# Designing a minibinder against a Sebaldella DUF306 protein

A phenylalanine sits on a strand of the target, a DUF306 domain-containing protein from Sebaldella, beside a stretch that offers backbone hydrogen bonds and an arginine. A 67-residue minibinder is modelled against this site. All structures are computed, and each effect comes from comparing predicted interfaces, with nothing measured.

Target: MKKFFLAAISVFFLFSCSNTTTLQNNGATGTGTTVKQKDIADTSWKLTAISGEKITPKMMNGQEVGVITLDITADKISGSAGVNRYFGTYTLNGKNITLSGMGSTRMMGPQDLMEKESKYLSALGNVTGFEFKDNNTLVLKAGADTLTFTKVK

Starting binder: MKKTYQVTAKSDDGKPIKLDIDGKEIIYDNIEDAKEAAKKLKKKYGFDNLQIIENYPDGTIRVVYEL

The binder's third strand (L19 to I21) and its flanking loops pair with the backbone of target M102, S104 and R106. Binder L19, I21, Y45 and F47 gather around the phenylalanine, target F87.

Every substitution is in the binder, and residues numbered above 67 are the target's. Each design is compared with the working design, the best so far, which stays in place unless a replacement is stated.

## The periphery and the phenylalanine

Q: Y28 lies in a loop with no lasting target contact. After Y28E, is the binder predicted to attach better?

A: No, about as before. The glutamate also stays clear of the target, which probably explains the tolerance, although binder L19 loses touch with T105.

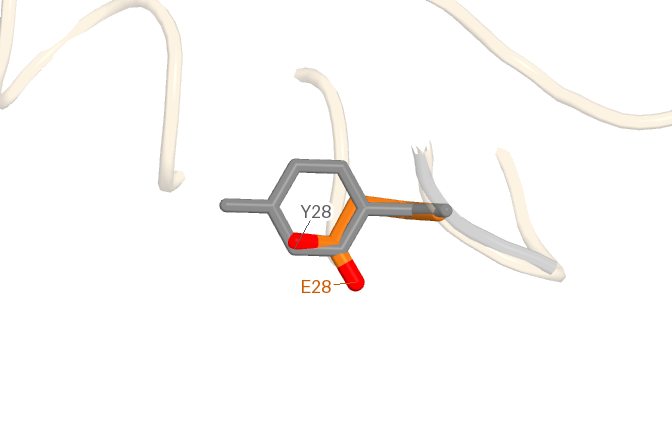
Y28E, with no target residue near enough to draw; close-ups show old side chains in gray, new ones in orange and target residues in blue. The close-ups each come from a single predicted structure, whose polar contacts are dashed; some don't hold up in repeat predictions, and the text doesn't count them.

Q: Loop residue D22 forms a backbone hydrogen bond with M102. Is predicted binding preserved, improved or reduced following D22T?

A: Greatly reduced, and the binder finds no reliable placement. Threonine has the same backbone groups, but its branched side chain may disfavor the loop shape that presents them.

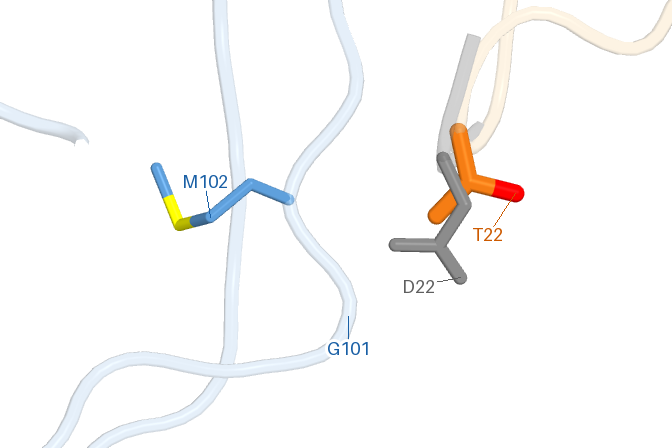
D22T beside target G101 and M102.

Q: Loop residue F47 rests against F87. Does F47Y increase predicted binding, decrease it or leave it unchanged?

A: It decreases sharply, leaving the complex uncertain. Tyrosine adds only a hydroxyl, so this spot may lack either room or a partner for a polar group.

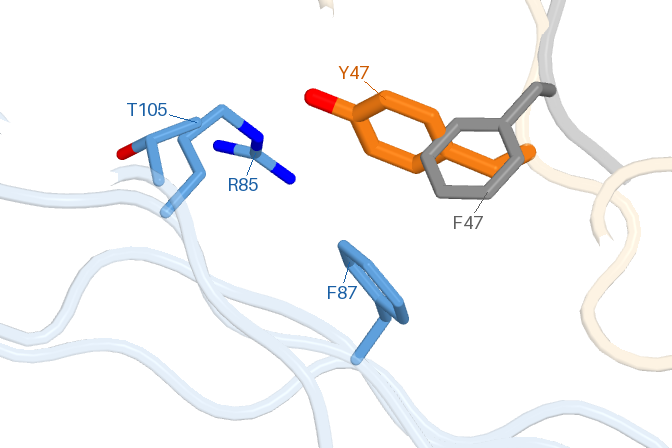
F47Y with target R85, F87 and T105.

Q: Strand residue I21 also meets F87. Does I21V give a better, worse or equivalent predicted binder?

A: A worse one. Valine still reaches F87, and binder E25 now leans on R106, but with one carbon fewer valine probably fills the space beside the ring less well.

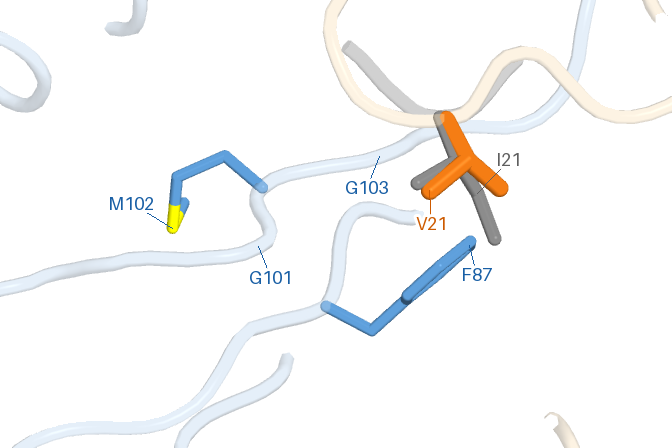
I21V with target F87 and G101 to G103.

Q: Helix residue Y45 covers F87, G88 and G101 and hydrogen-bonds to the G101 backbone. With Y45K, is attachment expected to improve?

A: No, it is far weaker, with no dependable binding arrangement. Glycines leave the target's backbone exposed, and a flat ring probably covers it better than a flexible, charged chain.

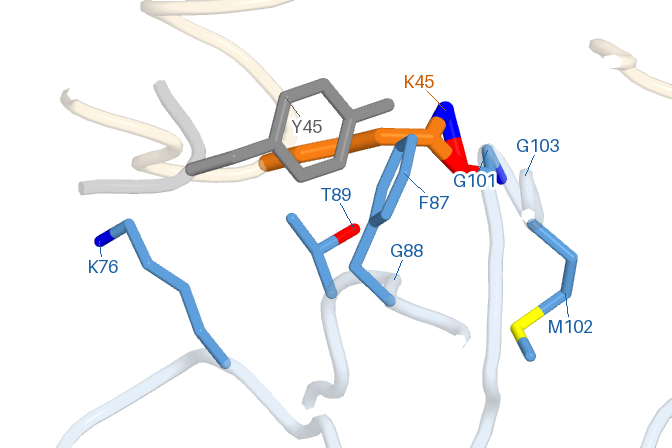
Y45K with target F87, G88, T89 and G101.

## The paired strand and the helix

Q: Strand residue D20 pairs with the S104 backbone, lies against R106 and forms a salt bridge with it. What happens to predicted binding following D20V?

A: It improves, and this becomes the working design. The binder repositions, keeping the S104 bond and R106 contact. It loses the salt bridges from both position 20 and E25, along with the L19 contact to T105. Valine's branched side chain favors strands, which may outweigh the lost charge pairing.

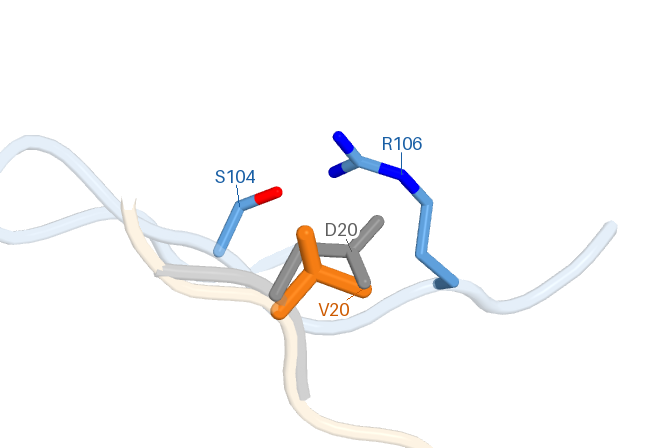
D20V with target S104 and R106.

Q: Y45 still spans F87, G88 and G101. How would you classify the predicted effect of Y45D on binding?

A: A large decrease, and the binder cannot be placed with confidence. Both charges now fare badly here, suggesting that the missing tyrosine matters more than the sign of the charge.

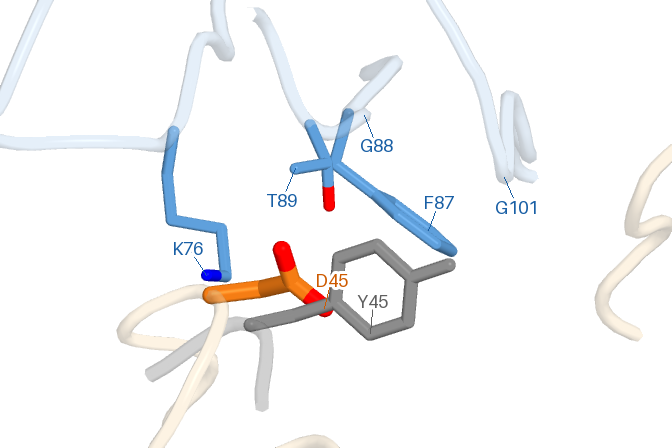
Y45D with target F87, G88, T89 and G101.

Q: K10 is away from the interface, K18 touches R106 and bonds to its backbone, and V20 meets S104 and R106. Do K10R, K18R and V20D make a better, worse or equivalent predicted binder?

A: A worse one. R10 makes no contact, and R18 keeps only the backbone bond. In the altered fit, D20 and E25 regain their salt bridges, while L19 trades F87 for T105. Losing the valine is a plausible cause, though the arginines may contribute.

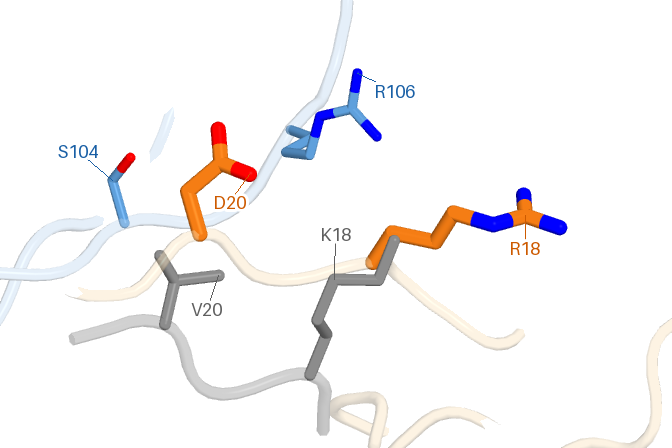
V20D and K18R with target S104 and R106.

Q: V20 pairs with S104 and lies along R106. Should V20L help the modelled binder attach?

A: No, it attaches less well. Leucine keeps both interactions as the binder moves, and the L19 contact with T105 and the E25 salt bridge return. Hydrophobicity alone seems insufficient, and valine's compact shape, branched next to the backbone, may be what counts.

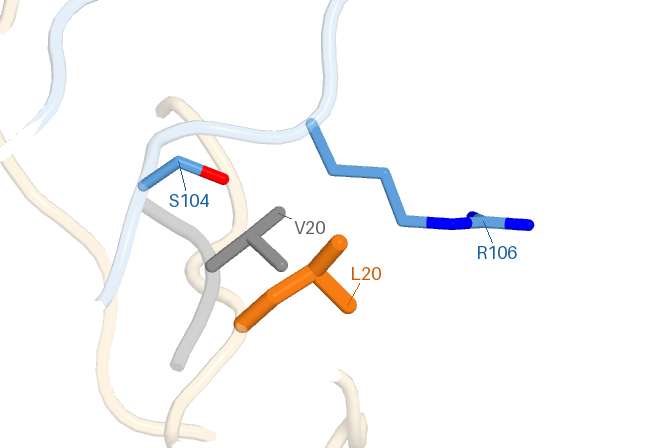
V20L with target S104 and R106.

## The strand and its flanking loops

Q: In the working design, D22 touches G101 and bonds to the M102 backbone. Does D22E preserve, improve or reduce predicted binding?

A: It improves it, and E22 joins V20 in the working design. The binder adjusts, retaining both interactions and adding a hydrogen bond to the G101 backbone. Glutamate's extra carbon probably supplies the reach while keeping the charge.

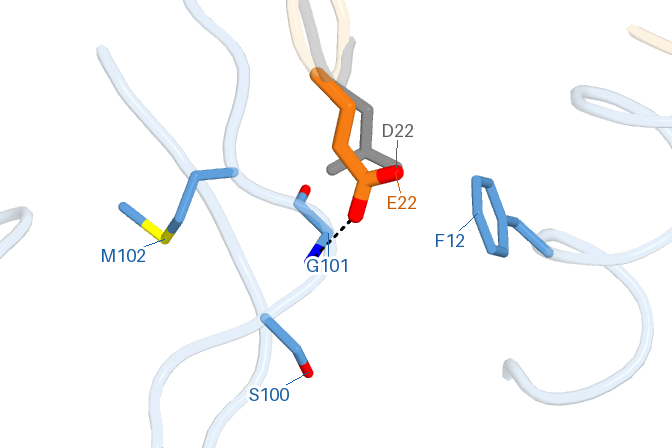
D22E with target S100, G101 and M102.

Q: A9 grazes T105, K18 lies against R106 and bonds to its backbone, and L41 has no regular target contact. Is predicted binding increased, decreased or unchanged by A9V, K18D and L41I?

A: Increased, and the working design takes all three. The binder resettles with V9 still only grazing T105, I41 out of contact and D18 keeping just the backbone bond. A negative charge near R106 may help, but D18 forms no salt bridge, and no single substitution can be credited.

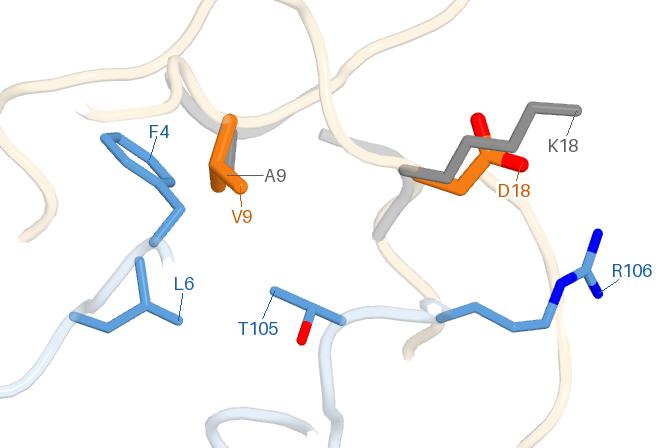
K18D and A9V with target T105 and R106.

Q: D18 bonds to the R106 backbone, L19 sits against F87, and D48 is off the interface. How do D18S, L19E and D48I leave the predicted binder?

A: Much worse, with no trustworthy docking. Placing a charge in the hydrophobic cluster around F87 is the likeliest problem, though that substitution is not isolated.

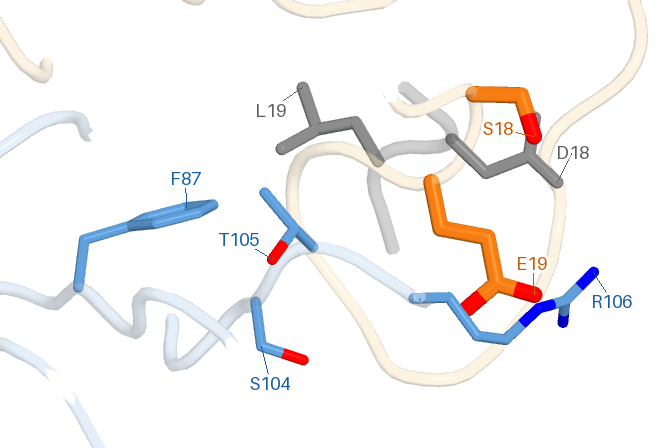
D18S and L19E with target F87, S104, T105 and R106.

Q: D12 has no target partner, L19 meets F87, and E25 again lies against R106 with a salt bridge. After D12N, L19F and E25I, is the binder expected to attach better?

A: No, far less well, and its position becomes uncertain. Phenylalanine may crowd F87, and isoleucine cannot form the salt bridge. Either could contribute.

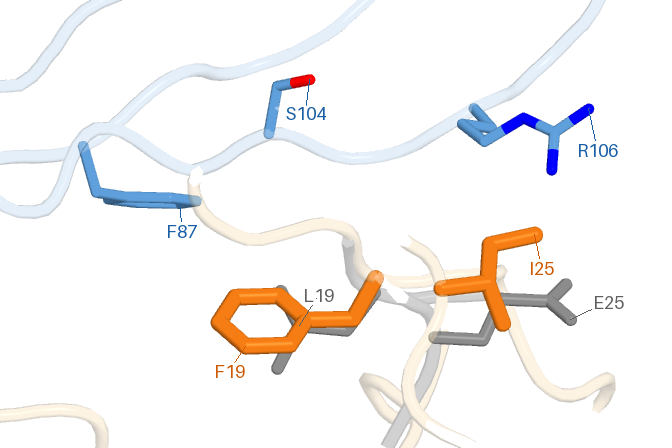
L19F and E25I with target F87, S104 and R106.

## Across the binding face

Q: V20 meets S104 and R106, E22 bonds to G101 and M102, and helix residue K44 rests on T89. Is predicted binding preserved, improved or reduced following V20Q, E22D and K44E?

A: Greatly reduced. Q20 keeps valine's contacts, and E44 exchanges T89 for a salt bridge and a backbone hydrogen bond with K76. As the binder shifts, however, D22 loses G101 and Y45 no longer lies against it. The new charge pair apparently cannot offset undoing two earlier gains.

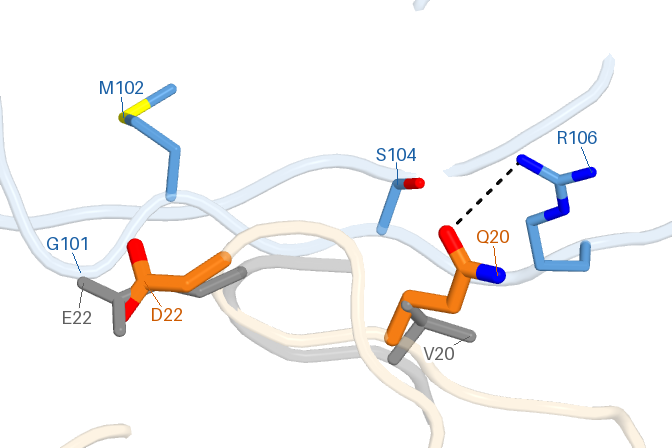
V20Q and E22D with target G101, M102, S104 and R106.

Q: I17, on the binder's second strand, nestles against T105 and M107. Classify the predicted effect of I17Y on binding.

A: Strongly decreased. The binder moves, and tyrosine touches M107 but not T105. The long ring probably cannot fit against both as compact isoleucine does.

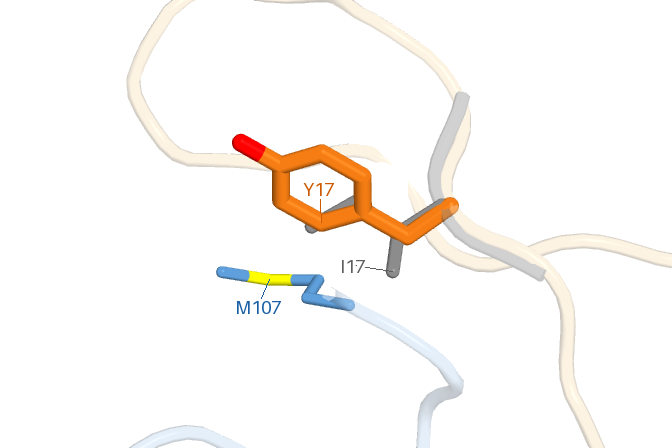
I17Y beside target M107.

Q: D13 is clear of the target, V20 meets S104 and R106, and E22 bonds to G101 and M102. Do D13F, V20A and E22H yield a better, worse or equivalent predicted binder?

A: A far worse one. F13 finds no partner, A20 keeps valine's contacts, and L19 reaches T105 in the shifted complex. H22 still meets G101 and M102 but lacks the hydrogen bond to G101. That loss and alanine's weaker strand preference may both matter.

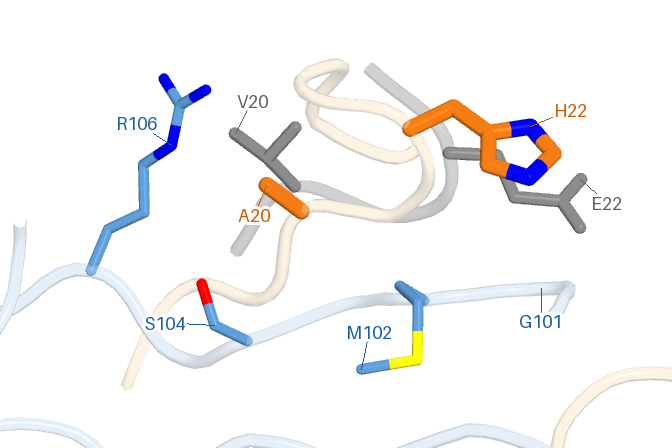
V20A and E22H with target G101, M102, S104 and R106.

Q: Y45 covers F87, G88 and G101, G46 brushes K76, and N49 makes no contact. With Y45N, G46Q and N49T, does the modelled binder attach better?

A: No, much less well. N45 retains only F87, while Q46 and T49 have no stable partners. The binder moves, bringing V9 against T105 and taking K44 off T89. Losing the tyrosine's broad coverage is a likely cause, in line with the single substitutions there.

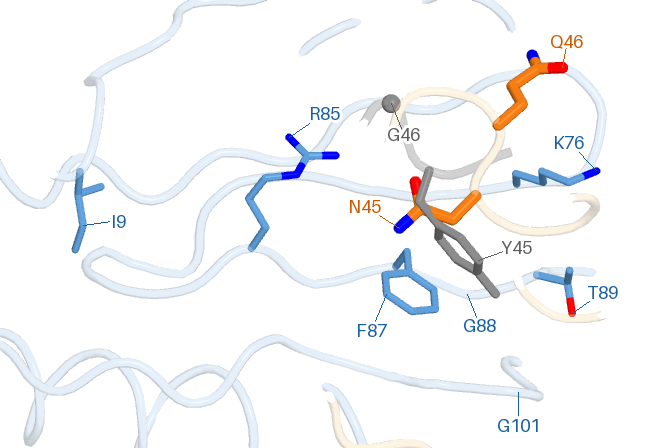
Y45N and G46Q with target K76, F87, G88, T89 and G101.

Q: D12 is off the interface, D18 bonds to the R106 backbone, and V20 meets S104 and R106. What becomes of predicted binding following D12N, D18G and V20A?

A: It is reduced. N12 remains uninvolved, G18 and A20 keep the existing interactions, and L19 gains T105, so the contacts do not explain the decline. Glycine and alanine may leave the pairing segment too flexible.

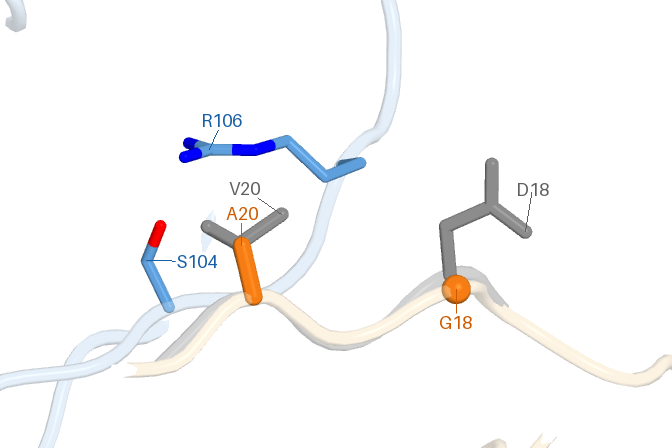
V20A and D18G with target S104 and R106.

## What the target wants from a binder

The best design carries A9V, K18D, D20V, D22E and L41I. Its interface is modelled with confidence, and it is predicted to bind far better than the starting binder.

Final binder: MKKTYQVTVKSDDGKPIDLVIEGKEIIYDNIEDAKEAAKKIKKKYGFDNLQIIENYPDGTIRVVYEL

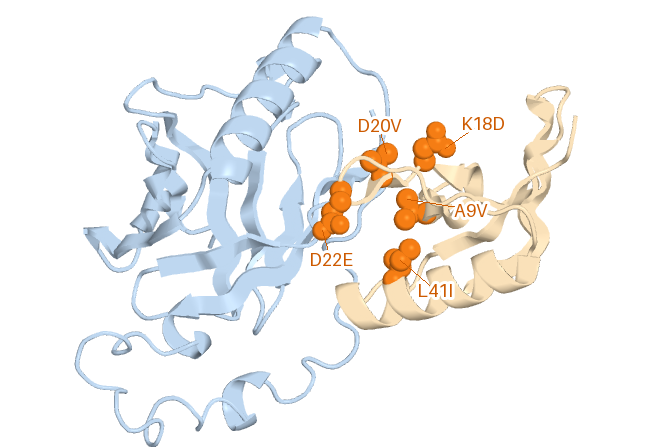
The final complex, with the target in pale blue, the binder in pale orange and side chains that differ from the start as orange spheres.

The predictions favor a closely fitted hydrophobic cluster around target F87, made of binder L19, I21, Y45 and F47. Position 45 needs tyrosine's coverage of G88 and G101, position 47 prefers phenylalanine to tyrosine, and position 21 prefers isoleucine to valine. The evidence for L19 comes only from combined substitutions. Nearby, compact I17 suits T105 and M107.

They also favor backbone pairing from binder positions 18, 20 and 22 to R106, S104 and M102, with strand-forming valine at 20 and glutamate at 22 to reach G101. Aspartate at 18 and glutamate at 25 are compatible with R106, although neither is tested alone.

The changes to avoid are charged or polar additions around F87, a bulky ring at 17 and threonine at 22. An extra salt bridge is no assurance of stronger predicted binding, since the favored designs seem to depend more on side-chain shape and a well-supported strand.